Side-chain changes in a minibinder designed against a Sphingomonas STAS/SEC14 domain-containing protein

The binder covered a two-part surface on its target, a STAS/SEC14 domain-containing protein from Sphingomonas. One part was a loop running into the start of a helix; the other was a second helix, in which hydrophobic side chains lay beside several arginines. All structures and effects on binding described here are model predictions, and none was tested in an assay.

Target sequence, possibly one domain of the full protein: MHKLINHNQERIIEVQLTGLCSMEEFRIFTDELRAAIASFPPGDQQPATLYDFTDATIQTQEVVAAMKALAEHPAMIHRRVAMYTEGVLARRQALRISENRENMRVFKSRVEAIEWLKTV

Starting binder, 89 residues: SKKRKERLEIIKFAIQEIMKDDDVLEEYLEEYGFSPASRERIVSEFKKYLKEKGLDESDLNDPEATEEVRKELVKLLGGNPKAAKVFVN

Co-folded model of the target and the binder:
Amino acid sequence: MHKLINHNQERIIEVQLTGLCSMEEFRIFTDELRAAIASFPPGDQQPATLYDFTDATIQTQEVVAAMKALAEHPAMIHRRVAMYTEGVLARRQALRISENRENMRVFKSRVEAIEWLKTV
Amino acid sequence: SKKRKERLEIIKFAIQEIMKDDDVLEEYLEEYGFSPASRERIVSEFKKYLKEKGLDESDLNDPEATEEVRKELVKLLGGNPKAAKVFVN
Repeated sequence: MHKLINHNQERIIEVQLTGLCSMEEFRIFTDELRAAIASFPPGDQQPATLYDFTDATIQTQEVVAAMKALAEHPAMIHRRVAMYTEGVLARRQALRISENRENMRVFKSRVEAIEWLKTV
Repeated sequence: SKKRKERLEIIKFAIQEIMKDDDVLEEYLEEYGFSPASRERIVSEFKKYLKEKGLDESDLNDPEATEEVRKELVKLLGGNPKAAKVFVN
């Protein structure tokens, strides 16, 4: 299950993932993310993304690969992305997702993730 | 089934990460509230098991090796059902 929350003033799209994501759910999520990005007024930068993985399970290899491919897509590669999770295994997956990305980082807490996204 | 295959993939991933880095298992145990003494014992027993079997994470491409290591981890984690849940088929 996924939920998107737009923080219009901060230009941050918050994504909350709960449980195990199917590839069908992932495709729906990607369509919603593109729509959320498009809903922001033009600015110097595209809106950032904050991933909340707190209530997510460990994901399948297929979903992790798909999230990695999304992060590396030419349309997304310049966006700032923060992910946070408390679990060590989930952190290892997030690091794999972000391994080839600049401007994408993994944190242990929401506060740290938001602070990083607010820096220039 | 599709869900069973996904579950086995998740289990294989978890075991491989634990095998790659001793600190991953230690942190996992702390996460689930194992005492310092229990964490030390479990990490030591798992490292001993892997050394005696001559196993590393690349061996888990063999499903039989994955199943053997899974069973050992479930045994070691058996005092905490929540911690063991990731590894239960």

In the starting model, the binder's first helix spanned both parts of the site. Its Glu6, Glu9 and Ile10 lay along the target's Ile58 to Gln61, while Phe13 reached from the target's Ile58 to Gln93. The binder's Glu17 and Asp21 formed salt bridges with the target's Arg92. From the second binder helix, Val24, Glu27, Tyr28 and Glu31 surrounded the target's Val88. Each variant was built from, and compared with, the best design up to that point, called the parent. All changes were in the binder.

Glu6Asp with Glu9Ser, both in the first helix, was predicted to be advantageous. Asp6 rested against the target's Thr60, as the longer glutamate had. Ser9 retained the hydrogen bond to the backbone of the target's Gln61, but now lay against Thr60 instead of Gln61. Elsewhere, the binder's Glu27 lost a salt bridge to the target's Lys108. Short polar side chains may suit this close approach to the target backbone, since they can form hydrogen bonds while giving up little flexibility. Neither change could be credited alone, and both were carried forward in the new parent.

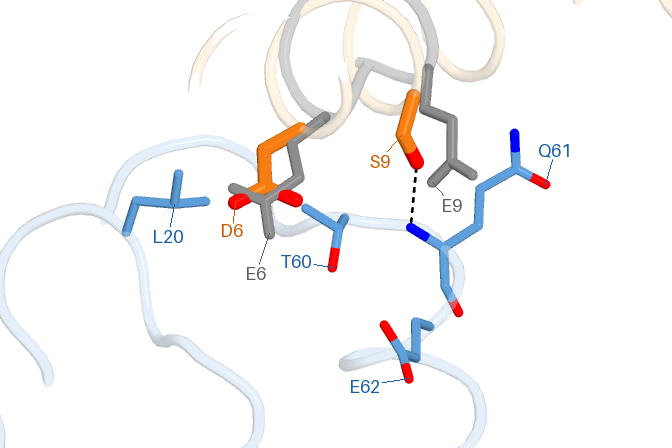
Glu6Asp and Glu9Ser beside the target's Leu20, Thr60, Gln61 and Glu62, with old side chains in gray, new ones in orange and target residues in blue. Each close-up shows one of several predicted models, with close polar atoms joined by dashes; the text follows the consensus of the predictions, so the two can differ.

The predicted effect of Ile10Trp with Glu27Asp was strongly negative, and the model could not place this variant reliably on the target. In the parent, Ile10 sat against the target's Leu20, Ile58, Gln59 and Thr60, while Glu27, in the second helix, touched Val88 and paired with Arg91. An indole ring may be too large for the first site, and aspartate may be too short to reach the arginine, but neither idea could be checked without a dependable structure.

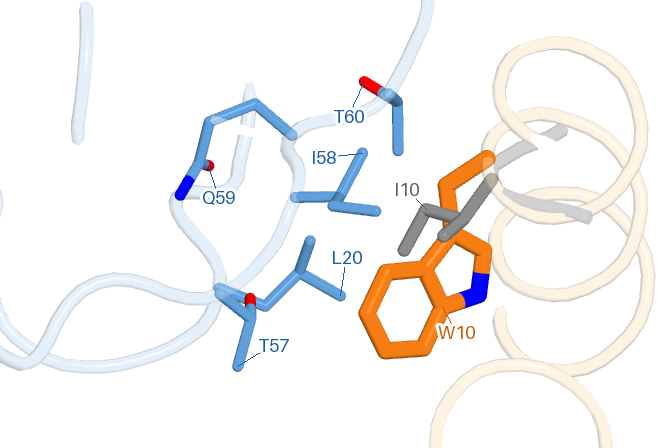
Ile10Trp with the target's Leu20 and Thr57 to Thr60.

Ile10Phe with Tyr28Ile was predicted to be severely damaging. Again, no trustworthy arrangement of the complex emerged. Tyr28 had covered the target's Val88 and Leu89, a hydrophobic pair well suited to the broad face of an aromatic ring. The variant removed that ring and introduced another against the target loop, so lost coverage and crowding were both plausible causes.

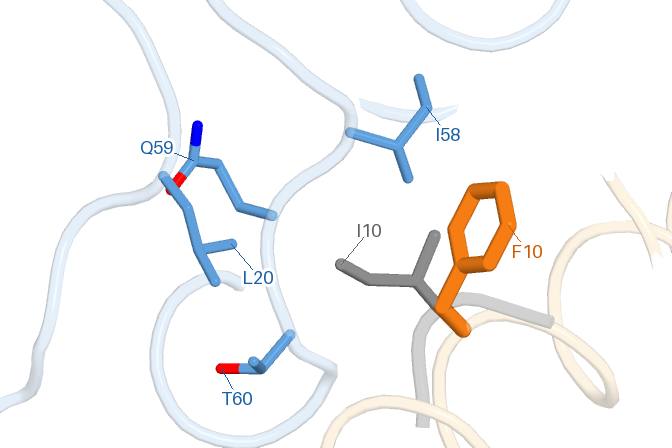
Ile10Phe with the target's Leu20, Ile58, Gln59 and Thr60.

Ile10Val with Gln16His was predicted to be tolerated, leaving the design about level with the parent. Val10 no longer reached the target's Leu20 but still met Ile58, Gln59 and Thr60. Gln16, also in the first helix, had only grazed the target's Gln61, and histidine made no lasting contact. The binder's Lys20 came near the like charge of the target's Arg92. Valine shares isoleucine's branching next to the backbone, which may have preserved the fit. With no clear gain, the parent was retained.

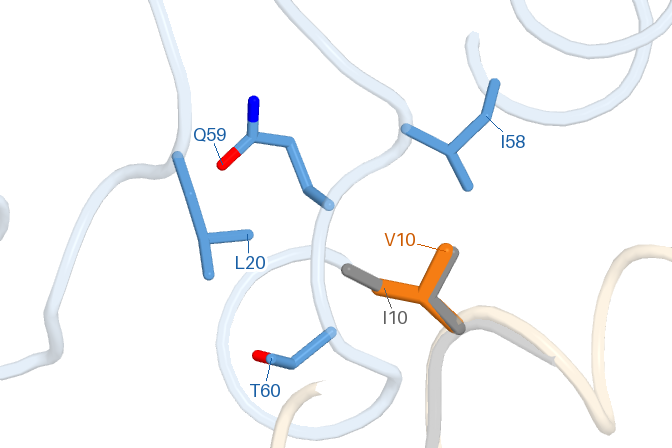
Ile10Val with the target's Leu20, Ile58, Gln59 and Thr60.

For Asp6Gln with Glu31Met, the predicted effect was strongly negative. Gln6 kept the contact with the target's Thr60 and extended to Leu20. Met31, however, merely brushed the target's Glu86, Gly87 and Val88, whereas glutamate had lain against Gly87 and hydrogen-bonded to the Val88 backbone. Methionine is a poor substitute for a carboxylate in such a bond, so the second helix may have lost an anchor. The binder's Tyr28 also parted from Val88, Asp21 from Arg92, and Ile10 from Gln59.

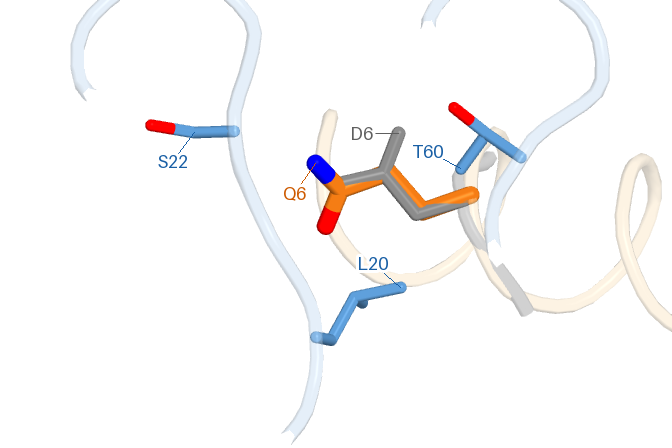
Asp6Gln near the target's Leu20, Ser22 and Thr60.

Combining Ile10Leu with Glu27Met was predicted to be damaging. Leu10 touched the same target residues as isoleucine. Met27 stayed against the target's Val88 but, being uncharged, could not keep the salt bridge to Arg91. The binder's Phe13 also lost contact with the target's Arg92, and Tyr28 with Val88. The missing charge pair offered one explanation, although leucine's different shape could also have contributed.

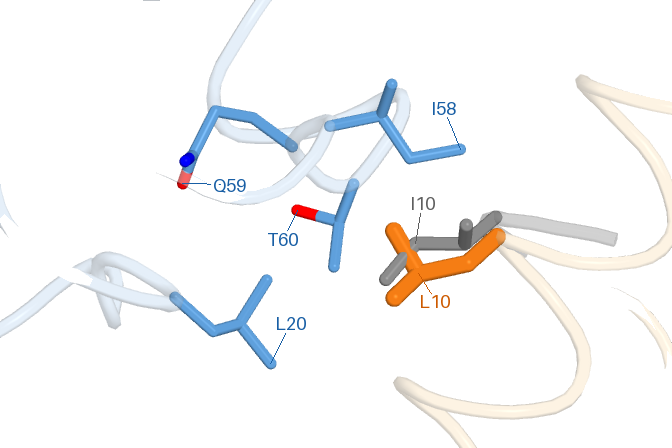
Ile10Leu with the target's Leu20, Ile58, Gln59 and Thr60.

Lys2Pro with Asp6Ser had a large negative predicted effect. Lys2, at the start of the first helix, had been in slight contact with the target's Glu62, and proline had no stable target partner. Ser6 only skimmed the target's Thr60, from which the binder's Ile10 also withdrew. These losses suggested that this end of the helix had loosened from the loop, whether through the smaller side chain at position 6, the proline, or both.

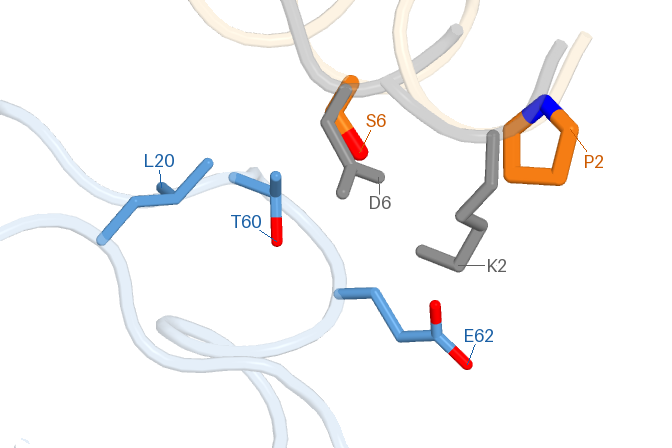
Lys2Pro and Asp6Ser near the target's Leu20, Thr60 and Glu62.

A variant carrying Ile10His and Glu31Lys was predicted to be severely damaging, and its position on the target was left uncertain. Histidine put a polar ring where an aliphatic side chain had met the target's Leu20 and Ile58. Lysine reversed the charge at position 31, near an already positive target helix, and cannot accept a hydrogen bond from the Val88 backbone. Either change might have been enough.

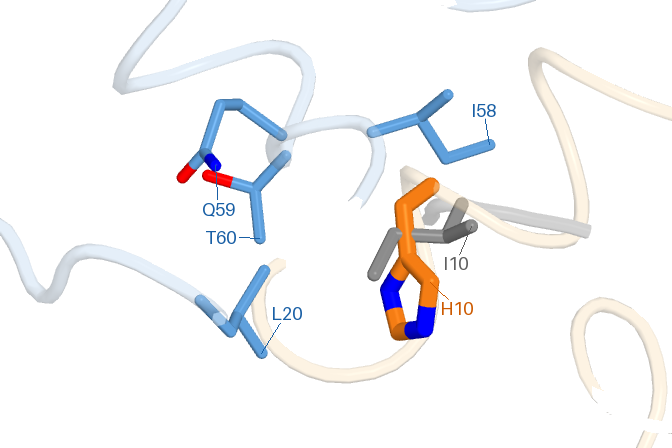
Ile10His with the target's Leu20, Ile58, Gln59 and Thr60.

With Val24Gln and Val86Gln, the predicted effect was strongly negative. No reliable model of the complex was obtained. In the parent, Val24 lay against the target's Arg92, and Val86, in the binder's sixth helix, lightly touched the target's Leu89. Replacing both small hydrophobic side chains with longer polar ones may have disturbed the interface or the binder's own fold.

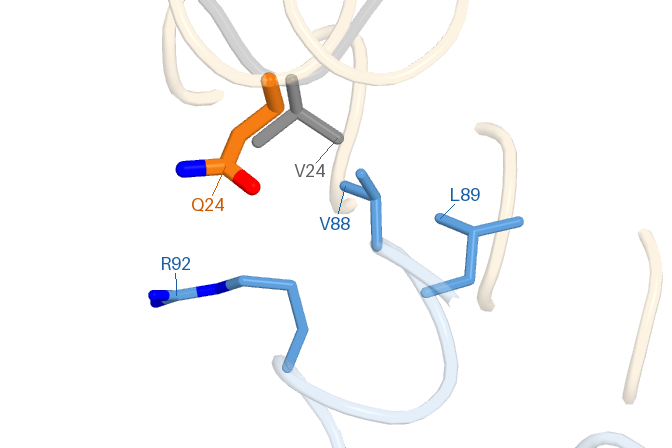
Val24Gln with the target's Val88, Leu89 and Arg92.

Lys12Gln with Gln16Gly, both in the first helix, was predicted to be advantageous. Gln12 made the same marginal contact with the target's Gln61 as lysine had, and Gly16 gave up the faint one made by glutamine. The gains appeared elsewhere: the binder's Phe13 reached the target's Arg96, Glu17 formed a salt bridge with that arginine, and Val24 met Val88, although Ile10 lost Gln59. Removing a positive charge and some bulk may have let the helix settle nearer the arginines, but the altered residues' own contacts did not explain the result. This variant became the parent, now bearing Asp6, Ser9, Gln12 and Gly16.

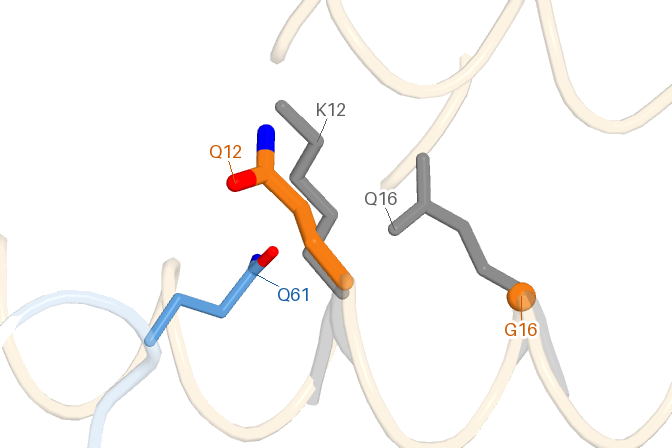
Lys12Gln and Gln16Gly near the target's Gln61.

On this parent, the predicted effect of Ile10Leu with Leu60Met was negative. Leu10 added the target's Leu20 and Gln59 to isoleucine's contacts with Ile58 and Thr60. The binder's position 60, in its fourth helix, stayed clear of the target in both designs. Meanwhile, the binder's Phe13 lost Ile58, and Val24 and Glu31 no longer lay against Val88. A wider reach at position 10 thus coincided with a poorer fit elsewhere.

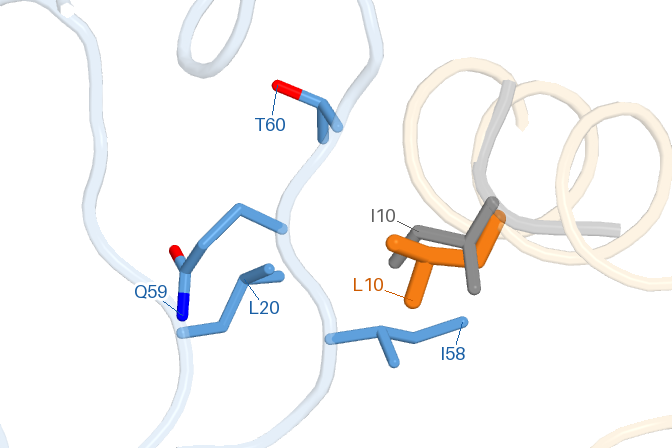
Ile10Leu with the target's Leu20, Ile58, Gln59 and Thr60.

Pairing Ile10Leu with Glu27Ala was predicted to be damaging. Leucine again extended to the target's Leu20 and Gln59. Ala27 still touched the target's Val88 but had no charge to offer Arg91. The binder's Phe13 separated from Ile58 and Arg96, and Glu17 lost its salt bridge to Arg96. Weaker engagement of the target's arginines probably contributed.

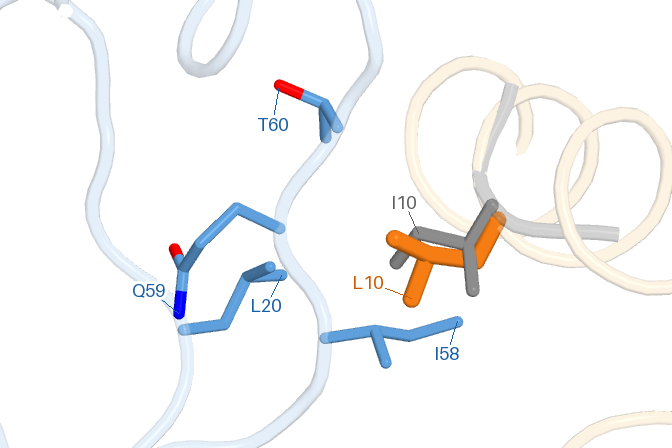
Ile10Leu beside the target's Leu20 and Ile58 to Thr60.

Lys2Thr with Ala14Leu was predicted to be severely damaging. Neither residue at position 2 held a contact with the target. Ala14, in the first helix, had just reached the target's Leu89, whereas leucine pressed against both Leu89 and Ile58. The binder's Gln12 gained a hydrogen bond to Gln61, but Phe13 lost Leu89, and Val24 and Tyr28 lost Val88. The larger side chain may have acted as a wedge, holding its neighbors away from the hydrophobic patch.

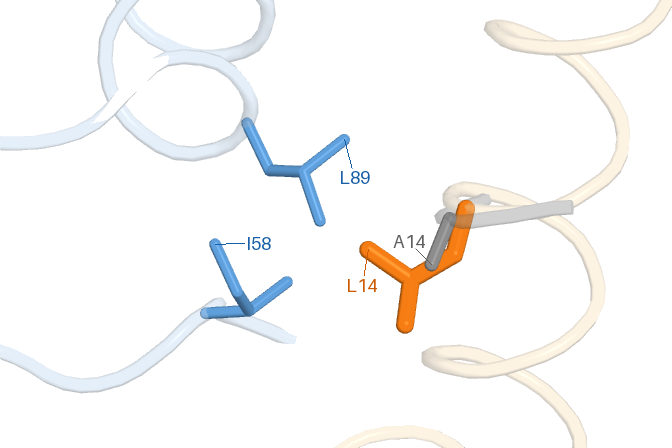
Ala14Leu with the target's Ile58 and Leu89.

The predicted effect of Ile10Leu with Ser35Thr was negative. Position 35, in a binder loop, had no persistent target contact before or after. Leu10 once more added the target's Leu20 and Gln59, while the binder's Phe13 lost Ile58 and Arg96, and Glu31 no longer rested on Val88. Although leucine was never tried alone, all variants containing it fared worse than their parents and lost some Phe13 contact. This suggested that its branching, farther from the backbone than isoleucine's, unsettled the neighboring ring.

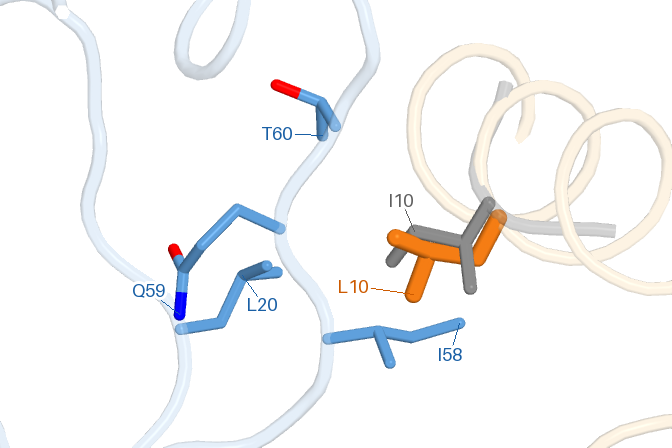
Ile10Leu against the target's Leu20, Ile58, Gln59 and Thr60.

Phe13Ile with Ala14Leu had a strongly negative predicted effect, and the binder shifted on the target. Phe13 had linked the target's Ile58 and Gln61 to Leu89, Arg92, Gln93 and Arg96. Ile13 met only Ile58, Gln59 and Thr60, while Leu14 lay against Ile58 and Leu89. The binder's Asp6 and Ser9 left Thr60, and the backbone hydrogen bond from Ser9 to Gln61 broke. New contacts of Ile10 with the target's Thr57 and of Glu17 with Gln93 evidently did not compensate. The ring seemed suited to bridging the site, but Leu14 had already accompanied a large predicted loss with Phe13 intact, so the damage could not be assigned to its removal alone.

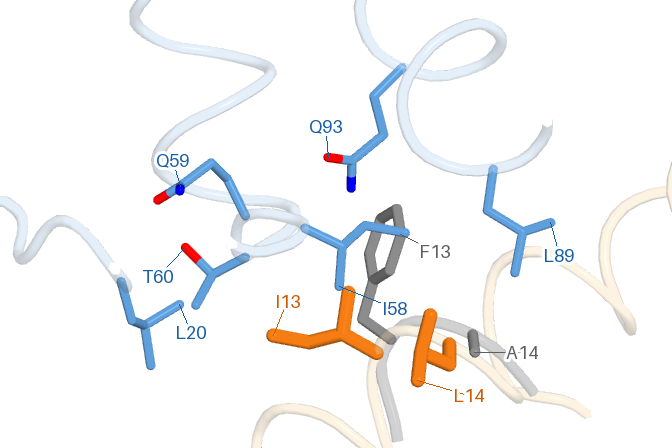
Phe13Ile and Ala14Leu, with the old binder laid onto the new pose, beside the target's Leu20, Ile58 to Thr60, Leu89 and Gln93.

Asp6Ile with Asp21Glu was predicted to be severely damaging. Ile6 remained against the target's Thr60, though without aspartate's capacity for polar interactions. Asp21, in the loop between the first two binder helices, had formed a salt bridge with the target's Arg92, which glutamate hardly reached. The binder's Val24 and Glu31 also ceased to lie against Val88. Keeping the charge was not enough to keep the bridge, perhaps because the longer side chain positioned it differently.

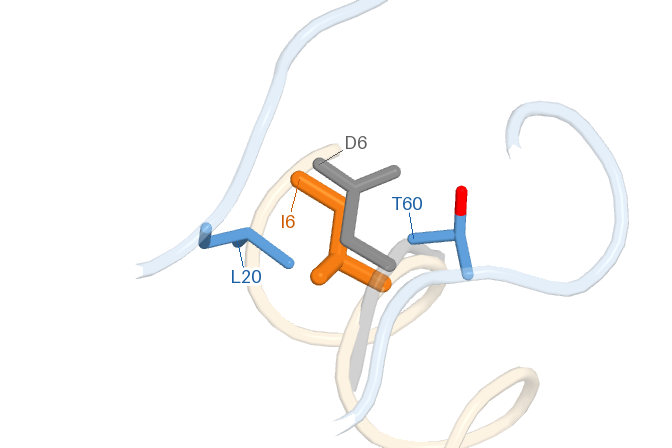
Asp6Ile near the target's Leu20 and Thr60.

The best design overall carried Glu6Asp, Glu9Ser, Lys12Gln and Gln16Gly. It was predicted to be far better than the starting binder, and its interface was modelled with confidence, although the binder's Lys20 lay close to the like charge of the target's Arg96.

Best design: SKKRKDRLSIIQFAIGEIMKDDDVLEEYLEEYGFSPASRERIVSEFKKYLKEKGLDESDLNDPEATEEVRKELVKLLGGNPKAAKVFVN

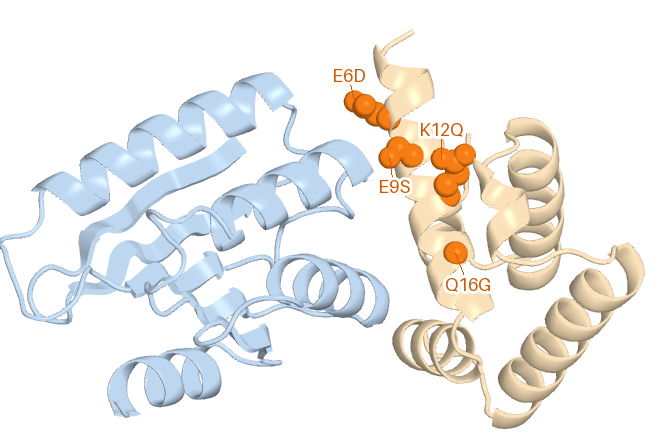
The whole final complex, with the target in pale blue, the binder in pale orange and side chains that differ from the start as orange spheres.

Because changes always came in pairs, preferences at single positions remained inferences. Along the target's Ile58 to Gln61, the predictions favored a binder with short polar residues at positions 6 and 9, specifically aspartate and serine, and isoleucine or valine at 10. In the center, they favored Phe13 spanning both parts of the site, a small Ala14 beside it, and glutamine and glycine at the peripheral positions 12 and 16. Around the target's Val88 and Leu89, they favored hydrophobic Val24 and aromatic Tyr28, with Glu31 hydrogen-bonded to the target backbone. The target's arginines were best met by acids: Glu17 for Arg92 and Arg96, Asp21 for Arg92, and Glu27 for Arg91. The predictions argued against rings or leucine at position 10, added bulk at 14, glutamine at 24, and removing these acids or altering their length. Extra contact at one position was generally unrewarded when neighboring contacts were lost.